Q: A tryptophan sits on a loop of this target, a glutaredoxin family protein from Actinomadura logoneensis. How does the starting design, an 88-residue minibinder, meet it?

Target: MLGKPGCHLCDVAREVILRVVADEGVRFEERDITRDEELHREYWEQIPVTLVNGVQTDYWRVNEKRLRAAIAKRRS

Starting binder: SFHRRAMRYIQRARRPEEISDDLFELLEDRHEGLRDFLASRAREIERLRRSGSASPAEIARLERRLRLWQRLLPPLRDLVRSLRRARQ

Predicted complex (target, then binder):
């Protein structure tokens, strides 16, 4: 997930993602876009941004069904 | 760039009966997400103004960006409402 400190929408998205990754047994990594000028320039109006293996699946909100589908597609 | 992608996405919706359930759910999420984003950004701007943490020029830039995004809300809302009615 791409996000930043003090981001309420990021906190909401994290709750959903943590539930899904626990069920699916995959790794979760969070990146702070304020520490990377390129990420900040690209994503500062889209955060929280959800990616599966570097492929963006959602922004602003995370949909559990789409996230699970994206994880399953990774295995094919 | 992100504004252009959002506008292009709205413009691509052509006929309600050709919209899959997955695409409609995505559009609903984007509508709700845009509303949440606007509210969150407006609150952030207000906090920065009260605290004095940001210059008037920076606040003005943030407000201009907020207004750009606000212009997308009515067409997206109307599109989702139209699609929802067609699916009932």
């Amino acid at each position: 997930m791409l996000g930043k400190p003090g981001c309420h929408l990021c906190d909401v998205a994290r709750e959903v993602i943590l539930r899904v990754v626990a069920d699916e047994g995959v790794r979760f990594e969070e990146r702070d876009i304020t520490r990377d000028e390129e990420l900040h320039r690209e994503y500062w109006e889209q955060i929280p941004v959800t990616l599966v293996n570097g492929v963006q699946t959602d922004y602003w909100r995370v949909n559990e069904k789409r996230l699970r589908a994206a994880i399953a597609k990774r295995r094919s | 760039s992100f504004h252009r992608r959002a506008m292009r996405y709205i413009q691509r919706a052509r006929r309600p009966e050709e919209i899959s359930d997955d695409l409609f759910e995505l559009l609903e999420d984007r509508h709700e997400g845009l509303r949440d984003f606007l509210a969150s950004r407006a609150r952030e701007i207000e906090r920065l103004r009260r605290s004095g943490s940001a210059s008037p020029a920076e606040i003005a830039r943030l407000e201009r960006r907020l207004r750009l995004w606000q212009r997308l809300l009515p067409p997206l809302r109307d599109l989702v409402r139209s699609l929802r009615r067609a699916r009932q």

A: That is the target's Trp60, and the binder's Phe2, Leu34, Phe37 and Trp69 gather around it from three helices. All structures and outcomes here are computed predictions about the interface, not measurements.

Q: If we swap in Gly33Tyr, does the binder hold onto the target any differently?

A: Yes, it is predicted to lose hold. Gly33, in helix 2, only grazes the target's Trp60 and Arg61, and with tyrosine there is no reliable pose. The ring probably has too little room.

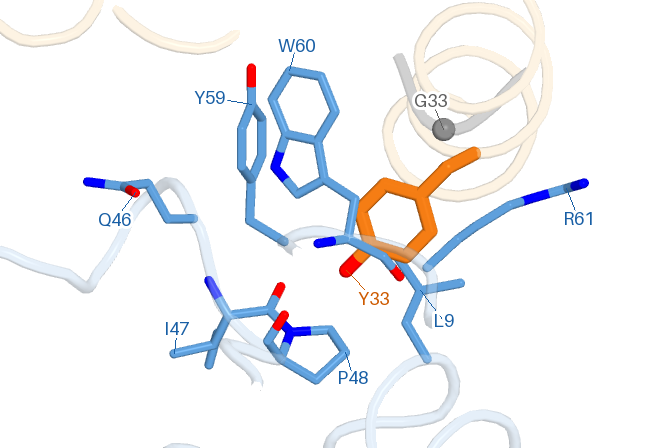
Gly33Tyr laid onto the earlier pose near target Trp60 and Arg61, with the old residue gray, the new one orange and the target's residues blue. Here and below, any dashes link polar atoms that lie close in one sampled model; the text goes by what most predictions agree on, which may be fewer bonds.

Q: Is binding lost with Leu62Tyr/Trp69Asn?

A: Yes, predicted binding declines. In helix 3, Leu62 rests on the target's Trp44, while Trp69 lies against its Trp60 and Glu45 and hydrogen-bonds to the latter. The variant cannot be placed with confidence. Losing the broad indole ring is a plausible cause, but either mutation could be responsible.

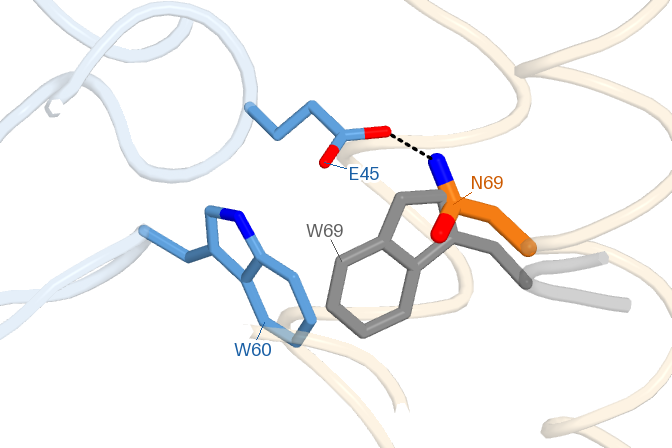
Trp69Asn beside target Glu45 and Trp60.

Q: Should Leu26Gly/Leu34Ala be considered a gain-of-binding variant?

A: No, it is expected to lose binding. These helix 2 leucines lean on the target's Arg66 and Trp60 respectively, and without them the pose is uncertain. Both mutations remove nonpolar surface, and glycine may also loosen the helix.

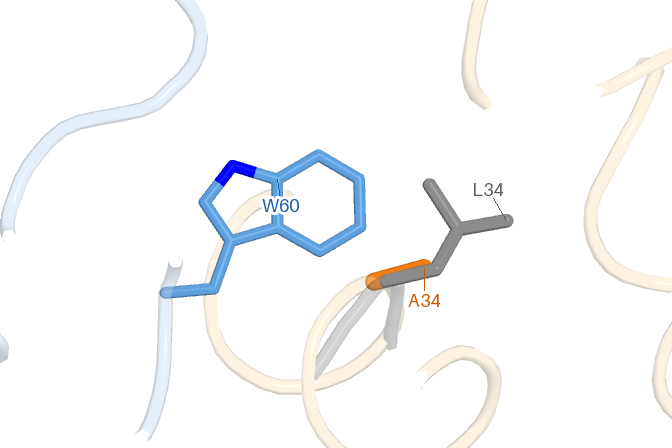
Leu34Ala beside target Trp60.

Q: If the Asp22Gln variant were made, would it lose grip on the target?

A: No, its modelled grip stays about the same. Asp22, in helix 2, forms a salt bridge with the target's Lys65, whereas glutamine finds no lasting partner, so that bridge seems dispensable. The starting design remains the running best.

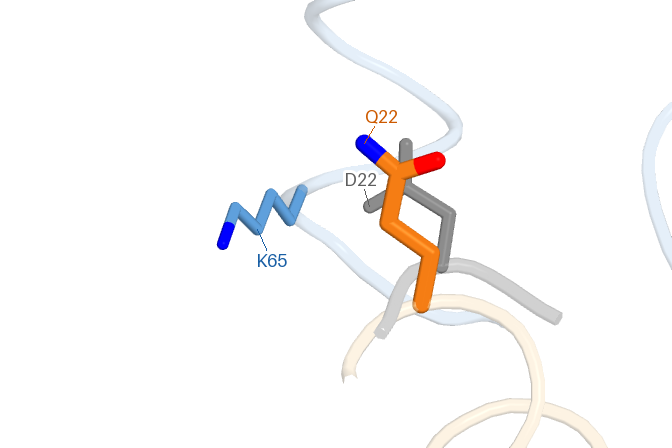
Asp22Gln near target Lys65.

Q: Does Glu25Arg/Arg30Trp strengthen the binder's hold?

A: No, predicted binding gets weaker. In helix 2, Glu25 pairs with the target's Lys65, while Arg30 forms a salt bridge with its Asp58 and both touches and hydrogen-bonds to its Tyr59. No dependable pose emerges for the variant. Arginine may repel Lys65, and tryptophan has no charge to offer Asp58.

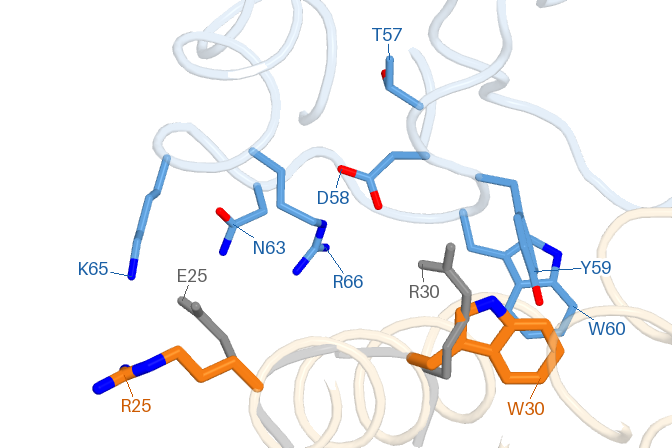
Arg30Trp and Glu25Arg laid onto the earlier pose near target Asp58, Tyr59 and Lys65.

Q: If we swap in Leu72Val, does the binder hold on any differently?

A: Yes, it is predicted to hold on better. Neither side chain at this helix 3 position touches the target consistently, so the contacts don't explain the gain. Leu72Val is carried forward in the running best.

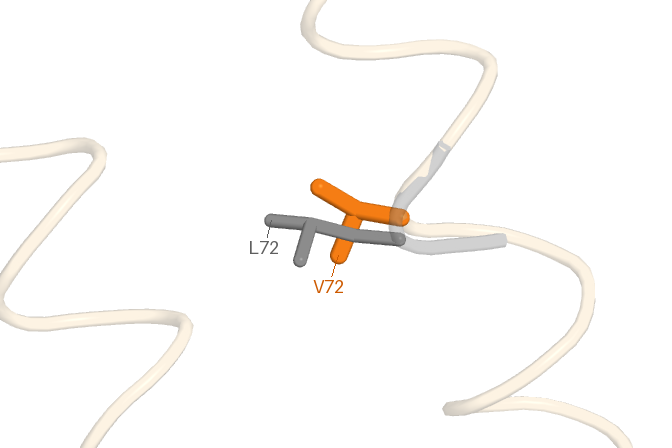
Leu72Val, with no target residue close enough to draw.

Q: Is binding lost with Gln11Glu/Ser40Gln?

A: No, the prediction is a gain, and both mutations join the running best. Ser40, in helix 2, touches only the target's Leu9. The longer glutamine lies against Cys7 and Leu9 and hydrogen-bonds to the target backbone at His8 and Leu9. That reach is the likelier cause, since position 11 in helix 1 has no stable contact either way, though neither mutation appears alone. The gain comes despite the binder's Arg35 now lying near the target's similarly charged Arg61.

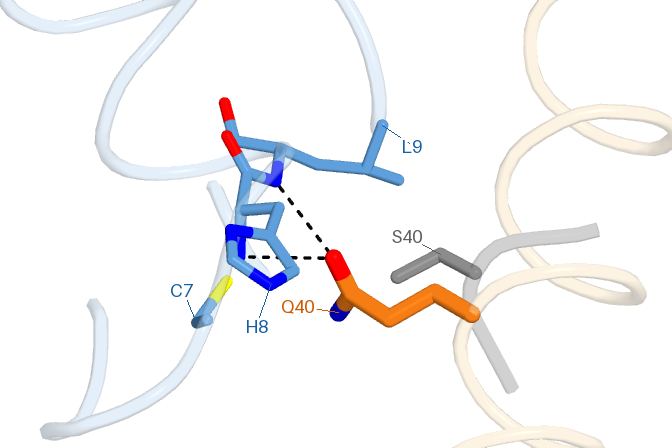
Ser40Gln beside target Cys7, His8 and Leu9.

Q: Should Glu32Leu/Gln40Lys be considered a gain-of-binding variant?

A: No, it loses a great deal of predicted binding. Glu32, in helix 2, lies along the target's Arg61 in a salt bridge that leucine cannot make. Lysine lacks the amide with which Gln40 can both give and accept hydrogen bonds at the target backbone. Both losses may matter, but the variant has no trustworthy pose to inspect.

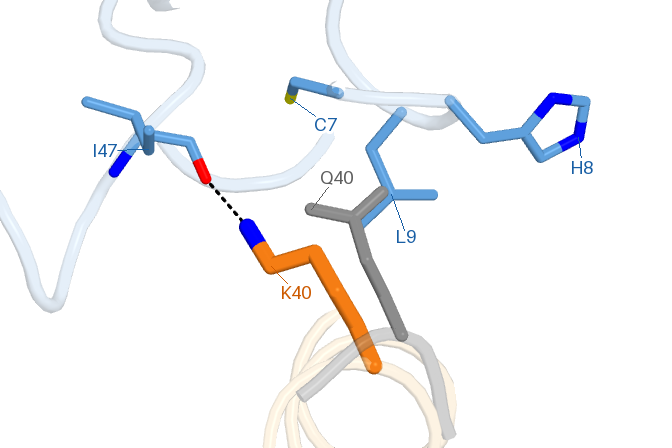
Gln40Lys near target Cys7, His8, Leu9 and Ile47.

Q: If Glu32Tyr/Leu34Phe were made, would it lose grip?

A: Yes, its modelled grip loosens sharply, and its placement becomes uncertain. Tyrosine removes the charge that pairs Glu32 with the target's Arg61, and phenylalanine may be too bulky where Leu34 meets the target's Trp60.

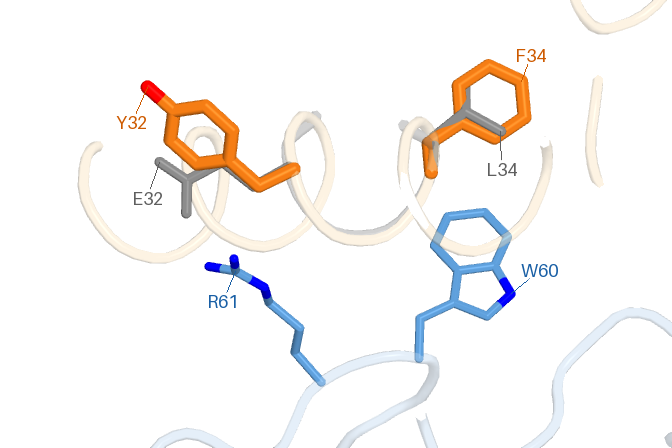
Glu32Tyr and Leu34Phe near target Trp60 and Arg61.

Q: Does Leu26Phe/Asp29Phe strengthen the hold?

A: No, computed binding gets much weaker. In the running best, Leu26 only brushes the target's Arg66, but its helix 2 neighbor Asp29 forms a salt bridge with that arginine and a hydrogen bond with the target's Asn63. Phenylalanine can make neither, which may be why no convincing pose appears, though crowding at position 26 could contribute.

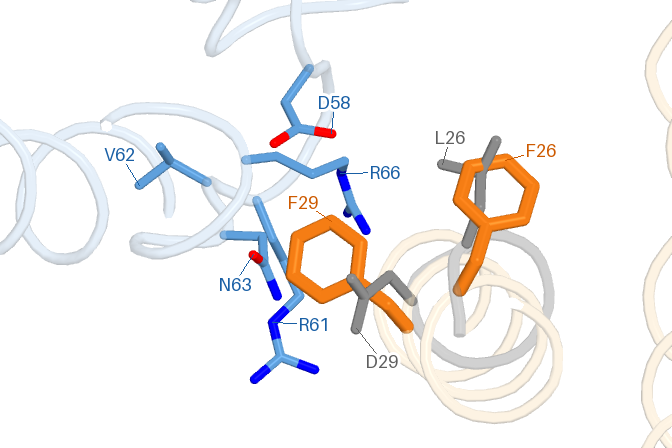
Asp29Phe and Leu26Phe near target Asp58, Asn63 and Arg66.

Q: If we swap Phe2Ile/Arg61Leu into the binder, does it hold on any differently?

A: Not really; the prediction is much as before. In helix 1, isoleucine keeps Phe2's contacts with the target's Gln46 and Tyr59 but gives up Glu45 and Trp60. The binder's own Arg61, in helix 3, rests on the target's Trp44, which leucine does not. The binder's Asp36 also loses its salt bridge to the target's Arg61. These losses seem tolerable, but neither mutation is kept.

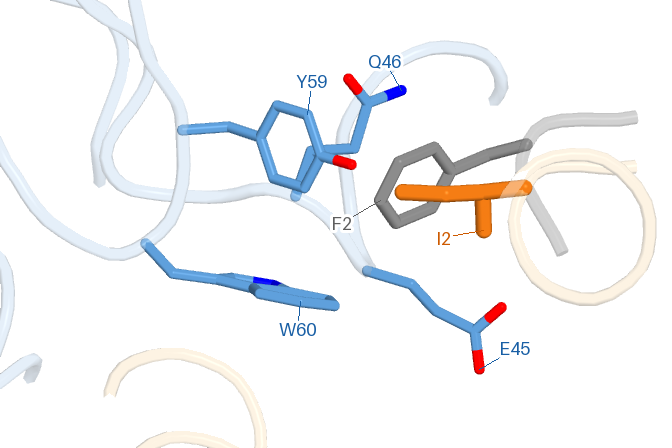
Phe2Ile beside target Glu45, Gln46, Tyr59 and Trp60.

Q: Is binding lost with Ala6Phe/Leu23Glu?

A: No, a large gain is predicted, and both mutations enter the running best. Ala6, in helix 1, makes no lasting contact, whereas phenylalanine reaches the target's Tyr59 and Trp60. Covering those aromatic side chains with another ring probably drives the gain. Position 23, in helix 2, has no regular partner before or after, though an indirect effect is possible. Elsewhere, binder Leu26 settles back onto target Arg66, and binder Arg65 stops packing against target Glu45.

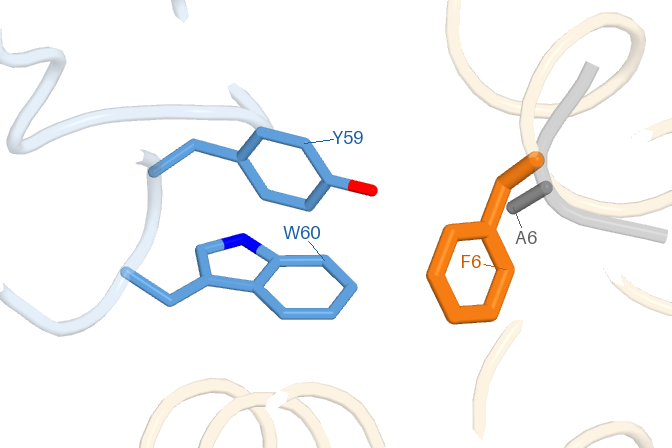
Ala6Phe beside target Tyr59 and Trp60.

Q: Should Phe6Leu/Gln40Ser be considered a gain-of-binding variant?

A: No, predicted binding falls steeply. Leu6 still touches the target's Trp60 but misses Tyr59. Ser40 keeps the target's Leu9 but loses Cys7 and the backbone hydrogen bonds. A salt bridge from binder Arg5 to target Glu42 goes too. This fits the idea that Phe6 and Gln40 matter, without separating their shares.

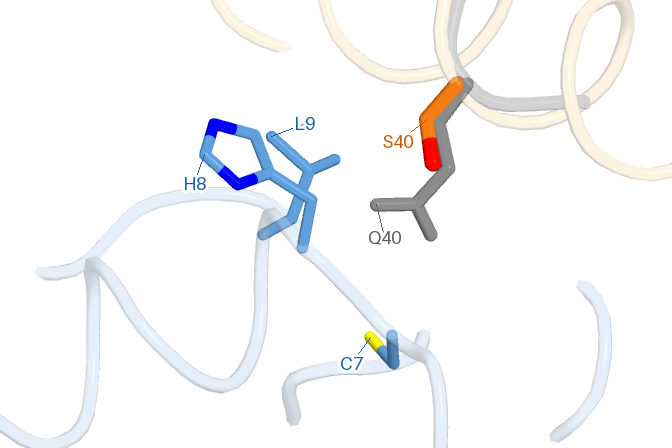
Gln40Ser beside target Cys7, His8 and Leu9.

Q: If Gly33Tyr/Leu34Ala were made, would it lose grip?

A: Yes, its grip is expected to loosen greatly, with no reliable pose. Tyrosine probably crowds the spot where Gly33 skims the target's Trp60 and Arg61, while alanine removes most of the side chain that Leu34 lays on Trp60.

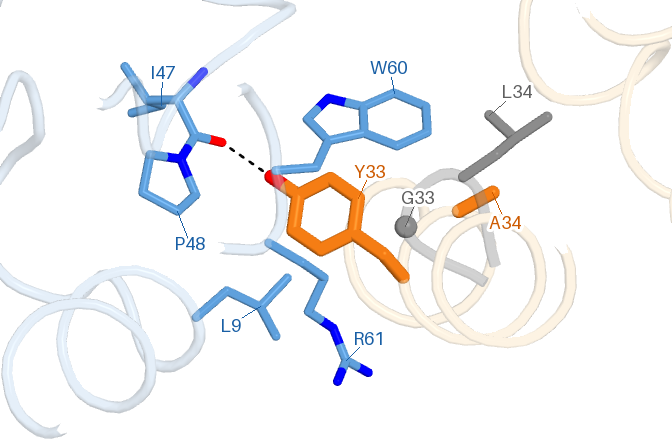
Gly33Tyr and Leu34Ala near target Leu9, Trp60 and Arg61.

Q: Does Arg30Lys strengthen the hold?

A: No, predicted binding stays roughly where it was. Lysine keeps the salt bridge to the target's Asp58, still lies against Tyr59 and hydrogen-bonds to that residue's backbone. Like arginine, it sits near the target's positive Arg66. Either long, positive side chain seems to serve, and the running best keeps Arg30.

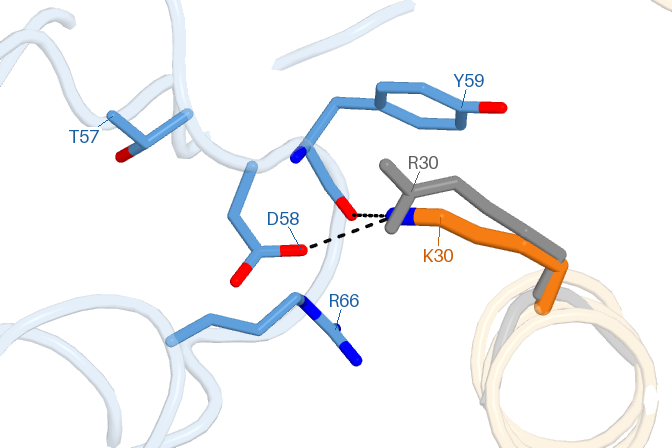
Arg30Lys beside target Asp58, Tyr59 and Arg66.

Q: If we swap in Asp36Asn/Gln40Leu, does the binder hold on any differently?

A: Yes, it is predicted to lose hold. Asn36, in helix 2, still touches the target's Leu9 but lacks aspartate's salt bridge to Arg61. Leu40 rests on the target's His8 and Leu9, without glutamine's backbone hydrogen bonds or Cys7 contact. The binder's Asp29 also trades its hydrogen bond to target Asn63 for packing and a salt bridge with Arg61, and comes near the negative Asp58. Nonpolar contact apparently cannot replace the lost polar bonds, though either mutation could be responsible.

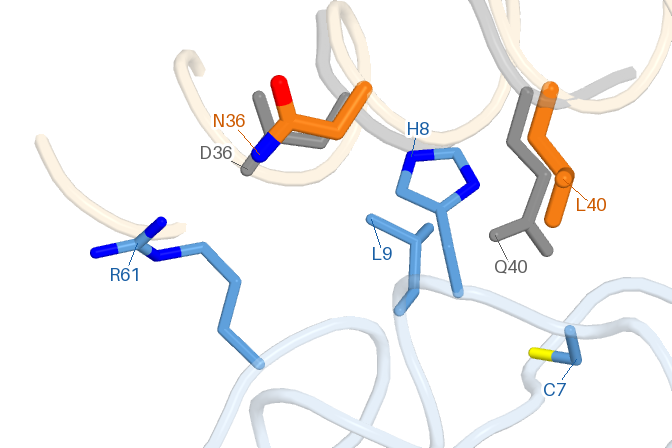
Gln40Leu and Asp36Asn beside target Cys7, His8, Leu9 and Arg61.

Q: Which design comes out best overall?

A: The one carrying Ala6Phe/Gln11Glu/Leu23Glu/Ser40Gln/Leu72Val. It is predicted to bind far better than the start, and its interface is modelled with confidence.

Its sequence: SFHRRFMRYIERARRPEEISDDEFELLEDRHEGLRDFLAQRAREIERLRRSGSASPAEIARLERRLRLWQRVLPPLRDLVRSLRRARQ

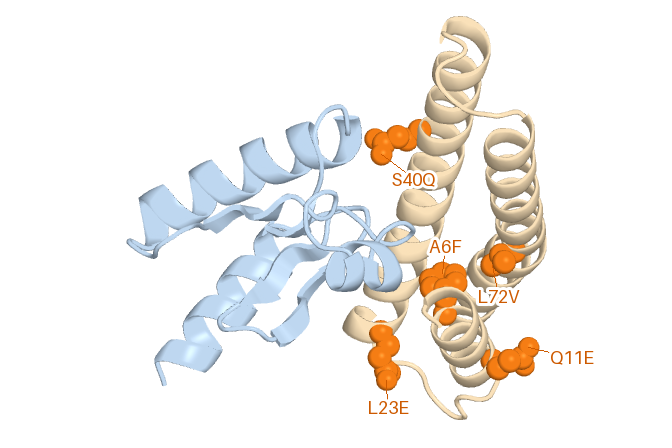
The whole final complex, with the target pale blue, the binder pale orange and side chains that differ from the start as orange spheres.

Q: So what does this target want from a binder?

A: The predictions favor aromatic and nonpolar cover around the target's Tyr59 and Trp60, supplied by the binder's Phe6, Leu34, Phe37 and Trp69, with glycine at 33 apparently leaving room. Binder position 2 seems to accept phenylalanine or isoleucine, while Arg41, Leu62 and Arg65 cover the target's Trp44.

Around that patch, they favor matched polar groups: glutamine at 40 for the target backbone at His8 and Leu9, arginine or lysine at 30 for its Asp58, aspartate at 29 for its Asn63 and Arg66, and acidic side chains at 32 and 36 for its Arg61.

They disfavor tyrosine at 33. Shrinking Phe6 or Trp69, resizing Leu34, replacing Gln40 and removing those paired charges also look best avoided, although those lessons come from mutations made in pairs, so each position's share is an inference.